Q: The target is a bacterial AlpA family transcriptional regulator: MTDTFLRLPKVKQRTGFGRSQIYLLIKQGKFPKQIHIGPNSVAWLDSEVSEWMKERIRLSRNNDTLGQG

The starting nanobody, numbered sequentially along its chain, is: DVQLVESGGGLVQPGGSLRLSCAASGRTSSIKTMGWFRQAPGKEREFIGAINLIRGDTYYAVSEKGRFTISRDNSKNTLYLQMNSLRPEDTAVYYCAARRGSRITVEEELYDYWGQGTLVTVSS

Computed backbone of the complex, before any changes:
């Protein structure tokens, strides 16, 4: 079970969000925080981005079920 | 299963300090994130802050930055909330929460385990 560092372009591709939206969500506590992998280098853990996506799907589908009320 | 028990609440005067504790027991190795929420009477539950148990990084709600500090004793599976410069508006039930996911989040729906809460009253 290996994890992978994702750089911003891949994170944008995976999520469909732009840079400013990604960093806004991070500031709001609603997206995985970047990891500093060097002095001017950041990355995201693939596992955390994937888990975030699964959480979004689950919350959206639960809201559809519960939002009927 | 995981059980969380908060302690350390009580009555404190404005300007005072309190340290809350949250003891985790059971299958605690499955927990990757822990945090604190609070709920004042008649209000929605509010995120205070959380810590990633693997990396040790923390995130605090902007309104509480500088007054509240989260720390952890890994050998005792205990999370702490140090609260300083307390004000009457800090009066609330304080909850410890934990999640199996490693991402810190403000979204209470994503926390898997919750304590029963400990009351903090800030009053003259």
């Amino acid at each position: 079970m290996t994890d992978t560092f994702l750089r911003l372009p891949k994170v944008k591709q995976r999520t469909g969000f732009g840079r400013s939206q990604i960093y806004l969500l991070i500031k709001q506590g609603k997206f995985p925080k970047q990891i500093h992998i060097g002095p001017n280098s950041v990355a995201w853990l693939d596992s955390e981005v994937s888990e975030w996506m699964k959480e979004r799907i689950r919350l959206s589908r639960n809201n559809d079920t519960l939002g009927q009320g | 299963d995981v059980q969380l028990v908060e302690s350390g609440g009580g009555l404190v005067q404005p300007g005072g300090s309190l340290r809350l504790s949250c003891a985790a027991s059971g299958r605690t190795s499955s927990i990757k994130t822990m945090g604190w929420f609070r709920q004042a009477p008649g209000k929605e539950r509010e995120f205070i802050g959380a810590i990633n148990l693997i990396r040790g990084d923390t995130y605090y709600a902007v309104s509480e930055k500088g007054r509240f500090t989260i720390s952890r004793d890994n050998s005792k599976n205990t999370l702490y909330l140090q609260m300083n410069s307390l004000r009457p508006e800090d009066t609330a039930v304080y909850y410890c929460a934990a999640r199996r996911g490693s991402r810190i989040t403000v979204e209470e729906e994503l926390y898997d385990y919750w304590g029963q809460g400990t009351l903090v009253t800030v009053s003259s």

A: Every structure and every effect here is a computer prediction, with no laboratory measurement behind it.

Q: The first trial combines the binder substitutions N52Q in CDR2 and R99K in CDR3. The starting design has no reliable pose, so neither old residue has known contacts. Does the pair weaken predicted binding?

A: No, it is predicted to strengthen it, and the variant becomes the working design. K99 forms salt bridges with target E51 and E55, while Q52 makes no stable contact. Since they change together, neither can take the credit alone.

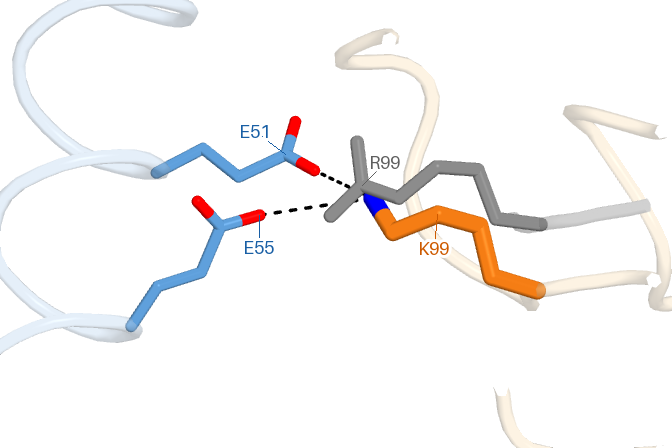
R99K beside target E51 and E55, with the old side chain gray, the new one orange and target residues blue. Here and below, any dashes link polar atoms that lie close in one sampled model; a bond that most other predictions lack is treated as absent in the text.

Q: Binder R103 in CDR3 lies against target P32, E51 and W52, makes a backbone hydrogen bond to E51 and pairs with E55, close to the like-charged R56. Does R103K strengthen or weaken the modelled complex?

A: It weakens it greatly, leaving no dependable predicted pose. Lysine keeps the charge, so charge alone seems insufficient; arginine's broad, flat end may pack better here.

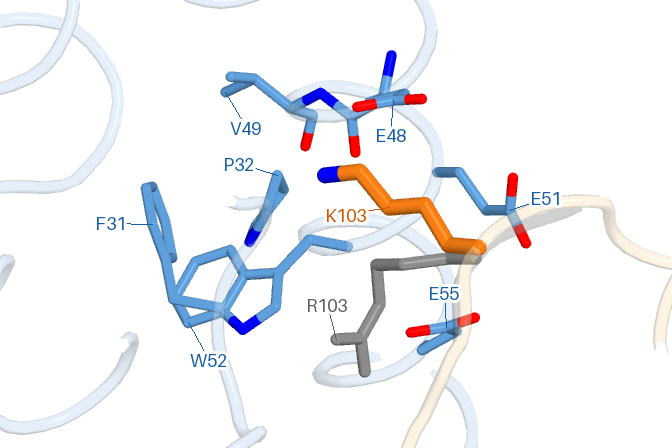
R103K laid onto the earlier pose, near target P32, E51, W52 and E55.

Q: Also in CDR3, S102 hydrogen bonds to target E51 through backbone and side chain. Binder V106 rests on target G29 and K30, bonding backbone to backbone with G29. Is S102N with V106Y an upgrade?

A: No, it is a large predicted downgrade, and the binder can no longer be placed with confidence. Larger side chains may disrupt these close backbone contacts, though either substitution could be responsible.

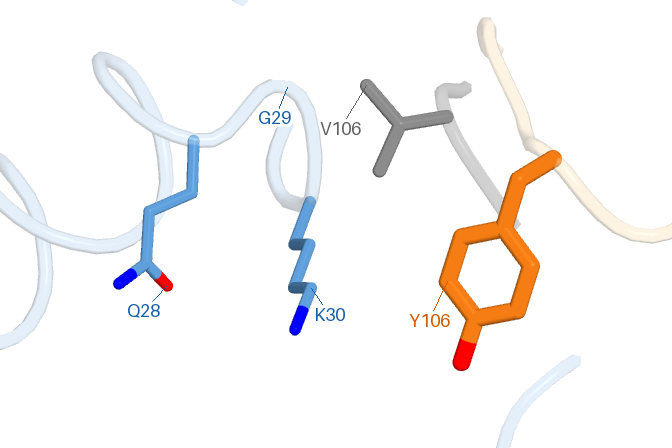
V106Y beside target Q28, G29 and K30.

Q: T105 in CDR3 only brushes target G29. Where does T105Q stand relative to the working design?

A: Far behind in predicted binding, with no reliable pose. So faint an original contact does not explain a loss this large.

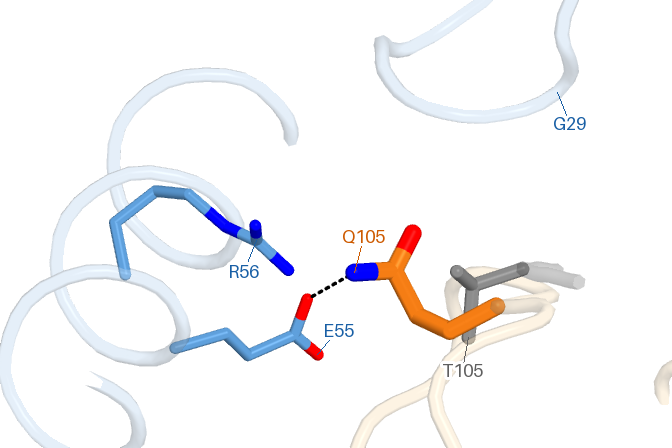
T105Q with target G29, E55 and R56.

Q: Back at binder R103, which pairs with target E55 and sits by P32, W52 and R56, does R103Y gain or lose affinity?

A: It gains a great deal of predicted affinity and joins the working design. Y103 nestles against target P32, E48, E51, W52 and E55. Binder T105 now hydrogen bonds to the backbone of target G29, while binder K99 loses its bridge to E55. A neutral ring probably covers this patch without being repelled by R56.

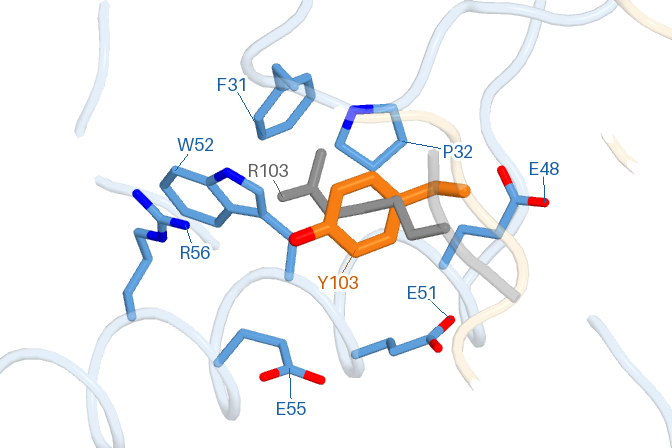
R103Y among target P32, E48, E51, W52, E55 and R56.

Q: Binder Q52 has no lasting contact with the target. Is reverting it, Q52N, a neutral change?

A: No, it is predicted to be detrimental, so Q52 stays. Asparagine merely grazes target E48, and the contacts leave the preference for glutamine unexplained.

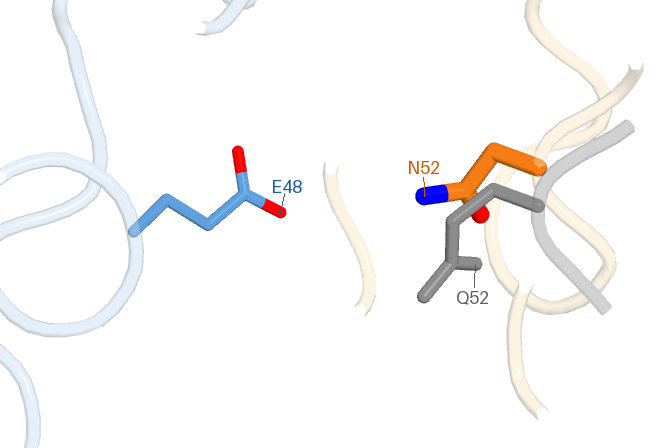
Q52N near target E48.

Q: Y59 in CDR2 leans on target G29 and hydrogen bonds to the backbone of K27 and G29. Does Y59H weaken binding?

A: No, predicted binding looks about the same, and the working design keeps Y59. Histidine loses the hydrogen bonds but still lies against G29, suggesting that a ring in this spot matters more than those bonds.

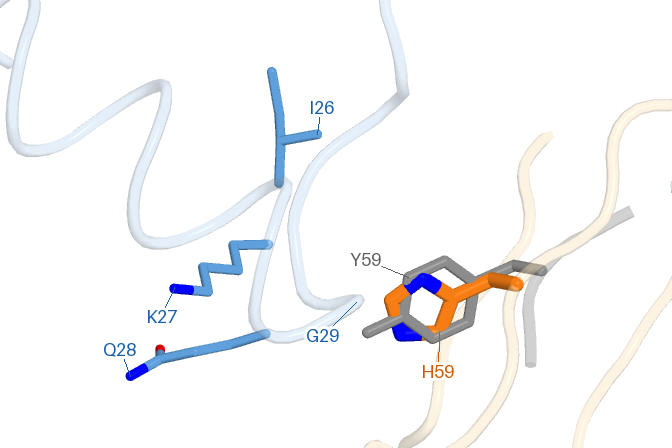
Y59H beside target I26, K27, Q28 and G29.

Q: E107 in CDR3 rests against target K30 and forms a salt bridge with R56. Does E107D strengthen or weaken the complex?

A: It weakens the modelled complex. Aspartate keeps the bridge to R56 but loses the contact with K30. It is one carbon shorter, so glutamate's extra reach probably matters.

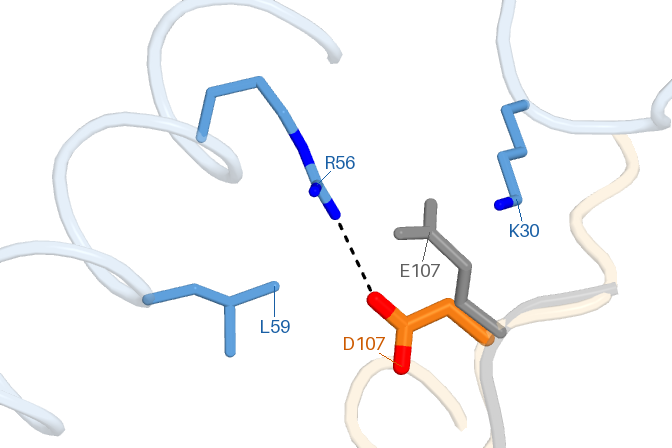
E107D with target K30, R56 and L59.

Q: R100 in CDR3 has no stable target contact, while binder Y103 covers the patch around target P32 and W52. Is R100L with Y103R an upgrade?

A: No, it is a steep downgrade in predicted binding. R103 recovers its bridge to target E55, but also its closeness to R56. Binder K99 and D112 gain bridges to target E55 and R58 respectively, and binder T105 loses its bond to G29. Undoing the favorable tyrosine is the likely cause, although R100L is not tested alone. Added salt bridges do not guarantee a better design.

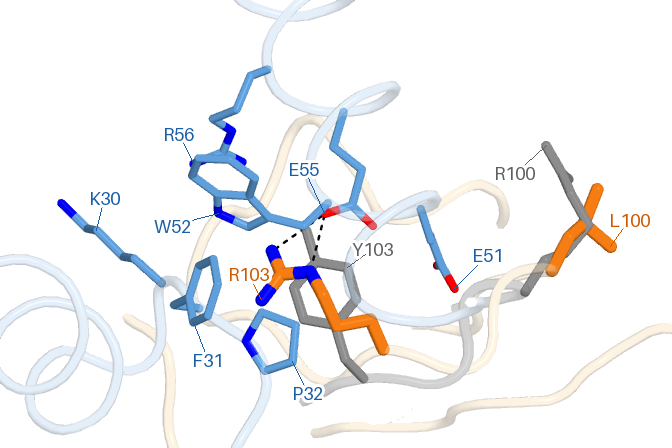
Y103R and R100L, with target P32, E51, W52, E55 and R56.

Q: R55 in CDR2 forms a salt bridge with target E48. Where does R55H stand against the working design?

A: Behind it in predicted binding. Histidine holds no steady contact, and binder Y59 loses its hydrogen bond to target G29. Being shorter and mostly uncharged, histidine is probably a poor partner for E48.

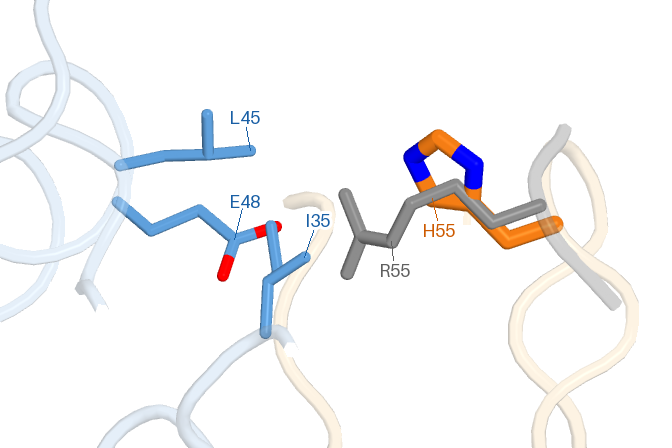
R55H near target I35, L45 and E48.

Q: R55F replaces that same partner of target E48 with a hydrophobic ring. Does it gain or lose affinity?

A: It loses predicted affinity. Phenylalanine only skims target L45, and the salt bridge is gone. Both replacements point to a need for a long, positive side chain here.

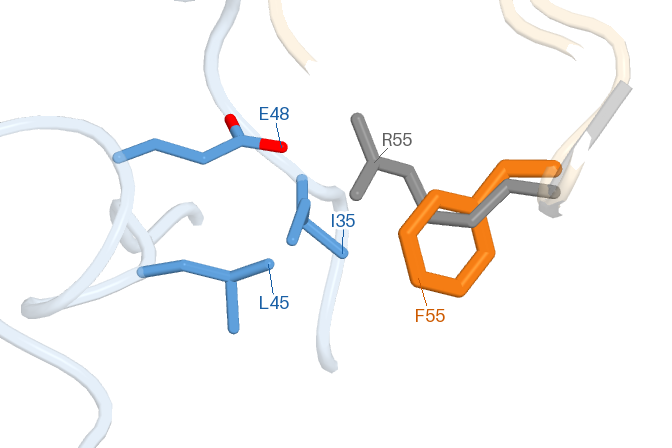
R55F near target I35, L45 and E48.

Q: With Y103 in place, binder T105 hydrogen bonds to the backbone of target G29. Is T105Q neutral in this setting?

A: No, it is predicted to be highly detrimental here too. Glutamine settles against target K30 and gives up the bond to G29. Its polar group probably sits too far out to stand in for threonine's hydroxyl.

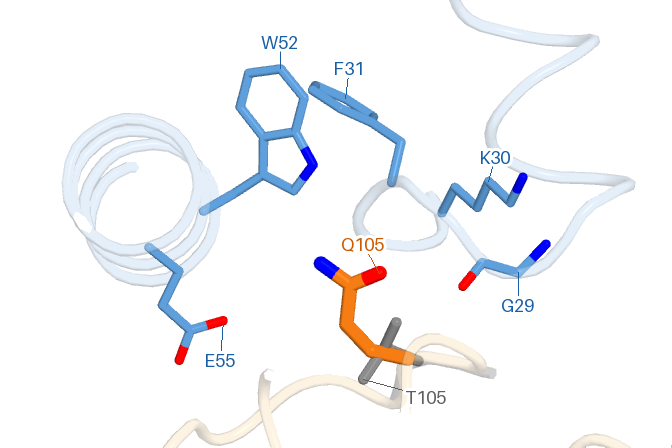
T105Q with target G29, K30, F31, W52 and E55.

Q: Binder Y103 touches target P32, E48, E51, W52 and E55. Does the smaller Y103V weaken binding?

A: No, predicted binding is about unchanged, and Y103 stays. Valine still meets P32, E48 and E51, with a backbone hydrogen bond to E51. Binder T105 loses its bond to target G29, but binder Y59 gains contact with K27 and Q28, including a hydrogen bond to the Q28 backbone, which may compensate. Since both tyrosine and valine serve, uncharged packing near target R56 seems to matter more than an aromatic ring.

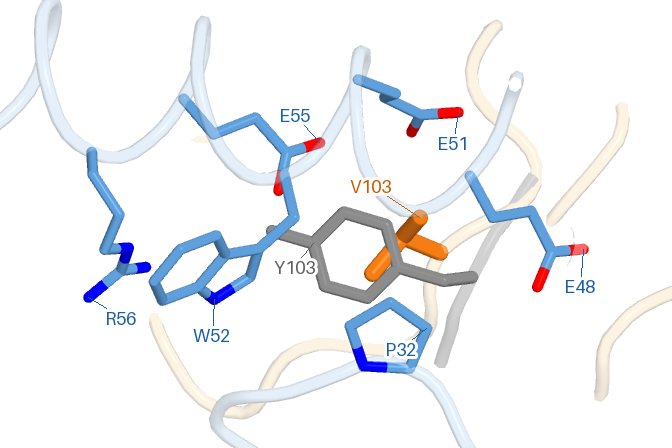
Y103V among target P32, E48, E51, W52, E55 and R56.

Q: Binder E107 lies along target K30 and pairs with R56. Does E107Q strengthen or weaken the complex?

A: It is predicted to weaken it. Glutamine keeps the K30 contact but loses the salt bridge, the reverse of aspartate. Together they suggest that this position needs both length and negative charge.

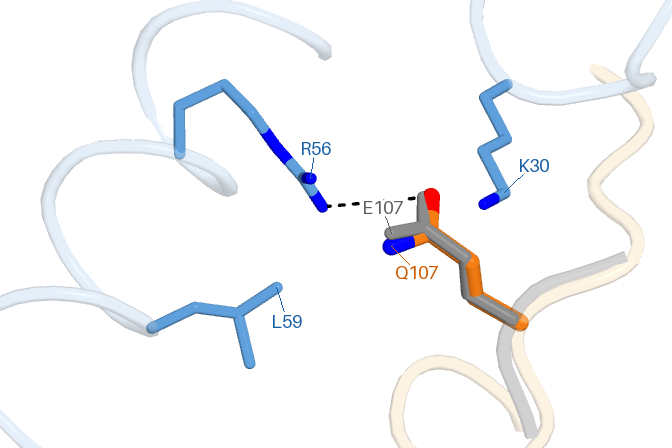
E107Q with target K30, R56 and L59.

Q: T105V swaps the binder hydroxyl that bonds to target G29 for a methyl group. Is it an upgrade?

A: No, it is a predicted downgrade. Valine only grazes target G29 and R56, although binder Y59 gains contact with K27 and a hydrogen bond to the Q28 backbone. Valine has nearly threonine's shape, so the hydroxyl appears useful. The loss is milder than with glutamine, suggesting that compactness helps too.

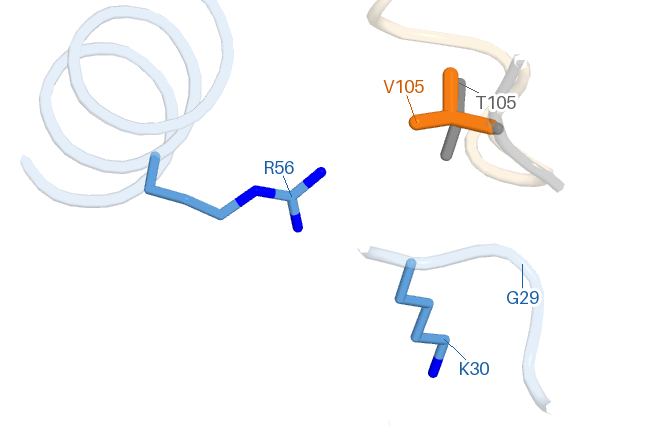
T105V beside target G29, K30 and R56.

Q: L110 in CDR3 sits against target E55 and L59. Where does L110Y stand relative to the working design?

A: Behind it in predicted binding. Tyrosine keeps those contacts and adds target R56, but binder Y59 loses its hydrogen bond to G29. The larger ring may nudge the binder out of its preferred seat.

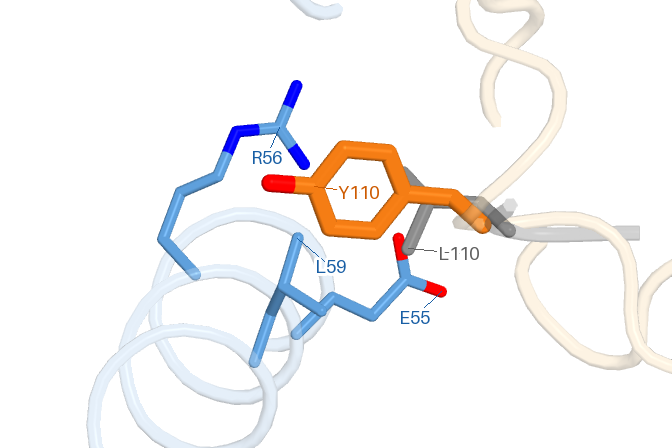
L110Y beside target E55, R56 and L59.

Q: Binder T105 bonds to target G29, and binder L110 rests on E55 and L59. Does T105L with L110F gain or lose affinity?

A: It loses a great deal of predicted affinity. L105 trades the hydrogen bond for contact with target K30, F31 and W52, and F110 meets E55, R56 and L59. Binder S102 also loses its backbone bond to target E51. Extra bulk may displace the loop, but the substitutions' separate effects are unknown.

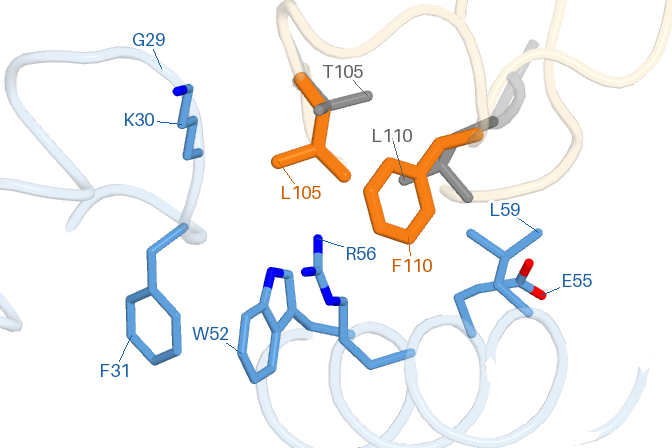
L110F and T105L, with target G29, K30, F31, W52, E55, R56 and L59.

Q: Binder K99 now makes only glancing contact with target E51. Is restoring arginine, K99R, a neutral change?

A: No, it is predicted to be beneficial and is carried forward. R99 forms a salt bridge with target E55, while binder Y103 loses its contact with E51. Arginine's longer reach probably recovers a pairing that lysine cannot hold alongside Y103.

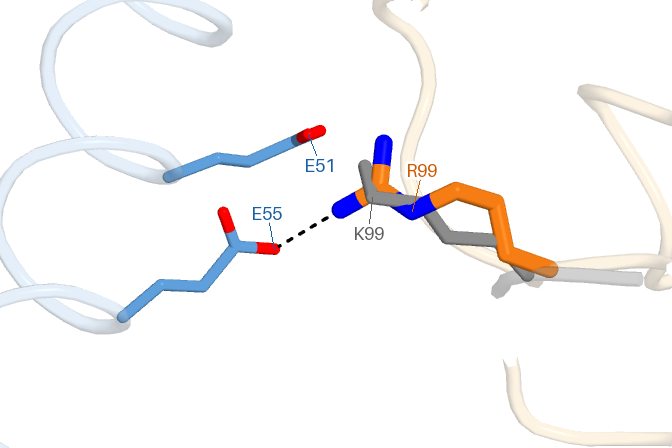
K99R beside target E51 and E55.

Q: Which design comes out best overall?

A: This working design, whose only net substitutions are N52Q and R103Y. Its predicted binding is far better than the start's, and its interface is modelled with confidence.

Its sequence is: DVQLVESGGGLVQPGGSLRLSCAASGRTSSIKTMGWFRQAPGKEREFIGAIQLIRGDTYYAVSEKGRFTISRDNSKNTLYLQMNSLRPEDTAVYYCAARRGSYITVEEELYDYWGQGTLVTVSS

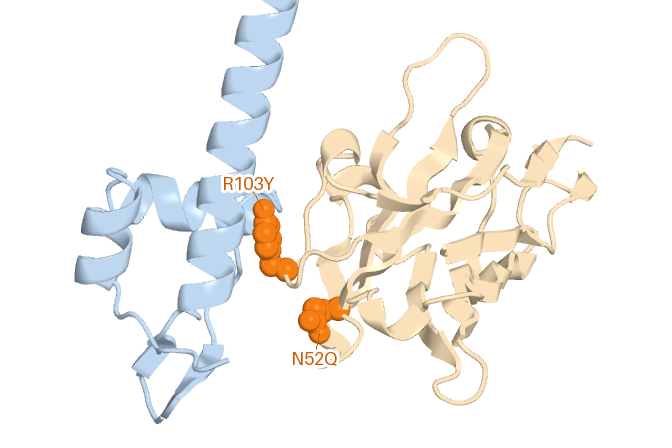
The whole final complex, with the target pale blue, the binder pale orange and side chains that differ from the start as orange spheres.

Q: What does this target want from a binder?

A: The predictions favor an interface carried mainly by CDR3, with an uncharged side chain at binder position 103 lying against target P32 and its surroundings. Tyrosine and valine do about equally well. Around it they favor long, charged side chains: binder R55 for target E48, binder R99 for target E55, and binder E107 for target R56.

Along the target's G29 loop, they favor a ring at binder position 59, a compact hydroxyl-bearing threonine at 105, and the backbone pairing of V106. Binder S102 hydrogen bonds to target E51, though it and V106 are only changed together. Leucine suits binder position 110, against target E55 and L59, and glutamine beats asparagine at 52 for reasons the contacts do not show.

The predictions argue against positive charge at binder position 103, extra bulk at 105 or 110, losing the hydroxyl at 105, shortening or neutralizing E107, and trading R55 for a ring.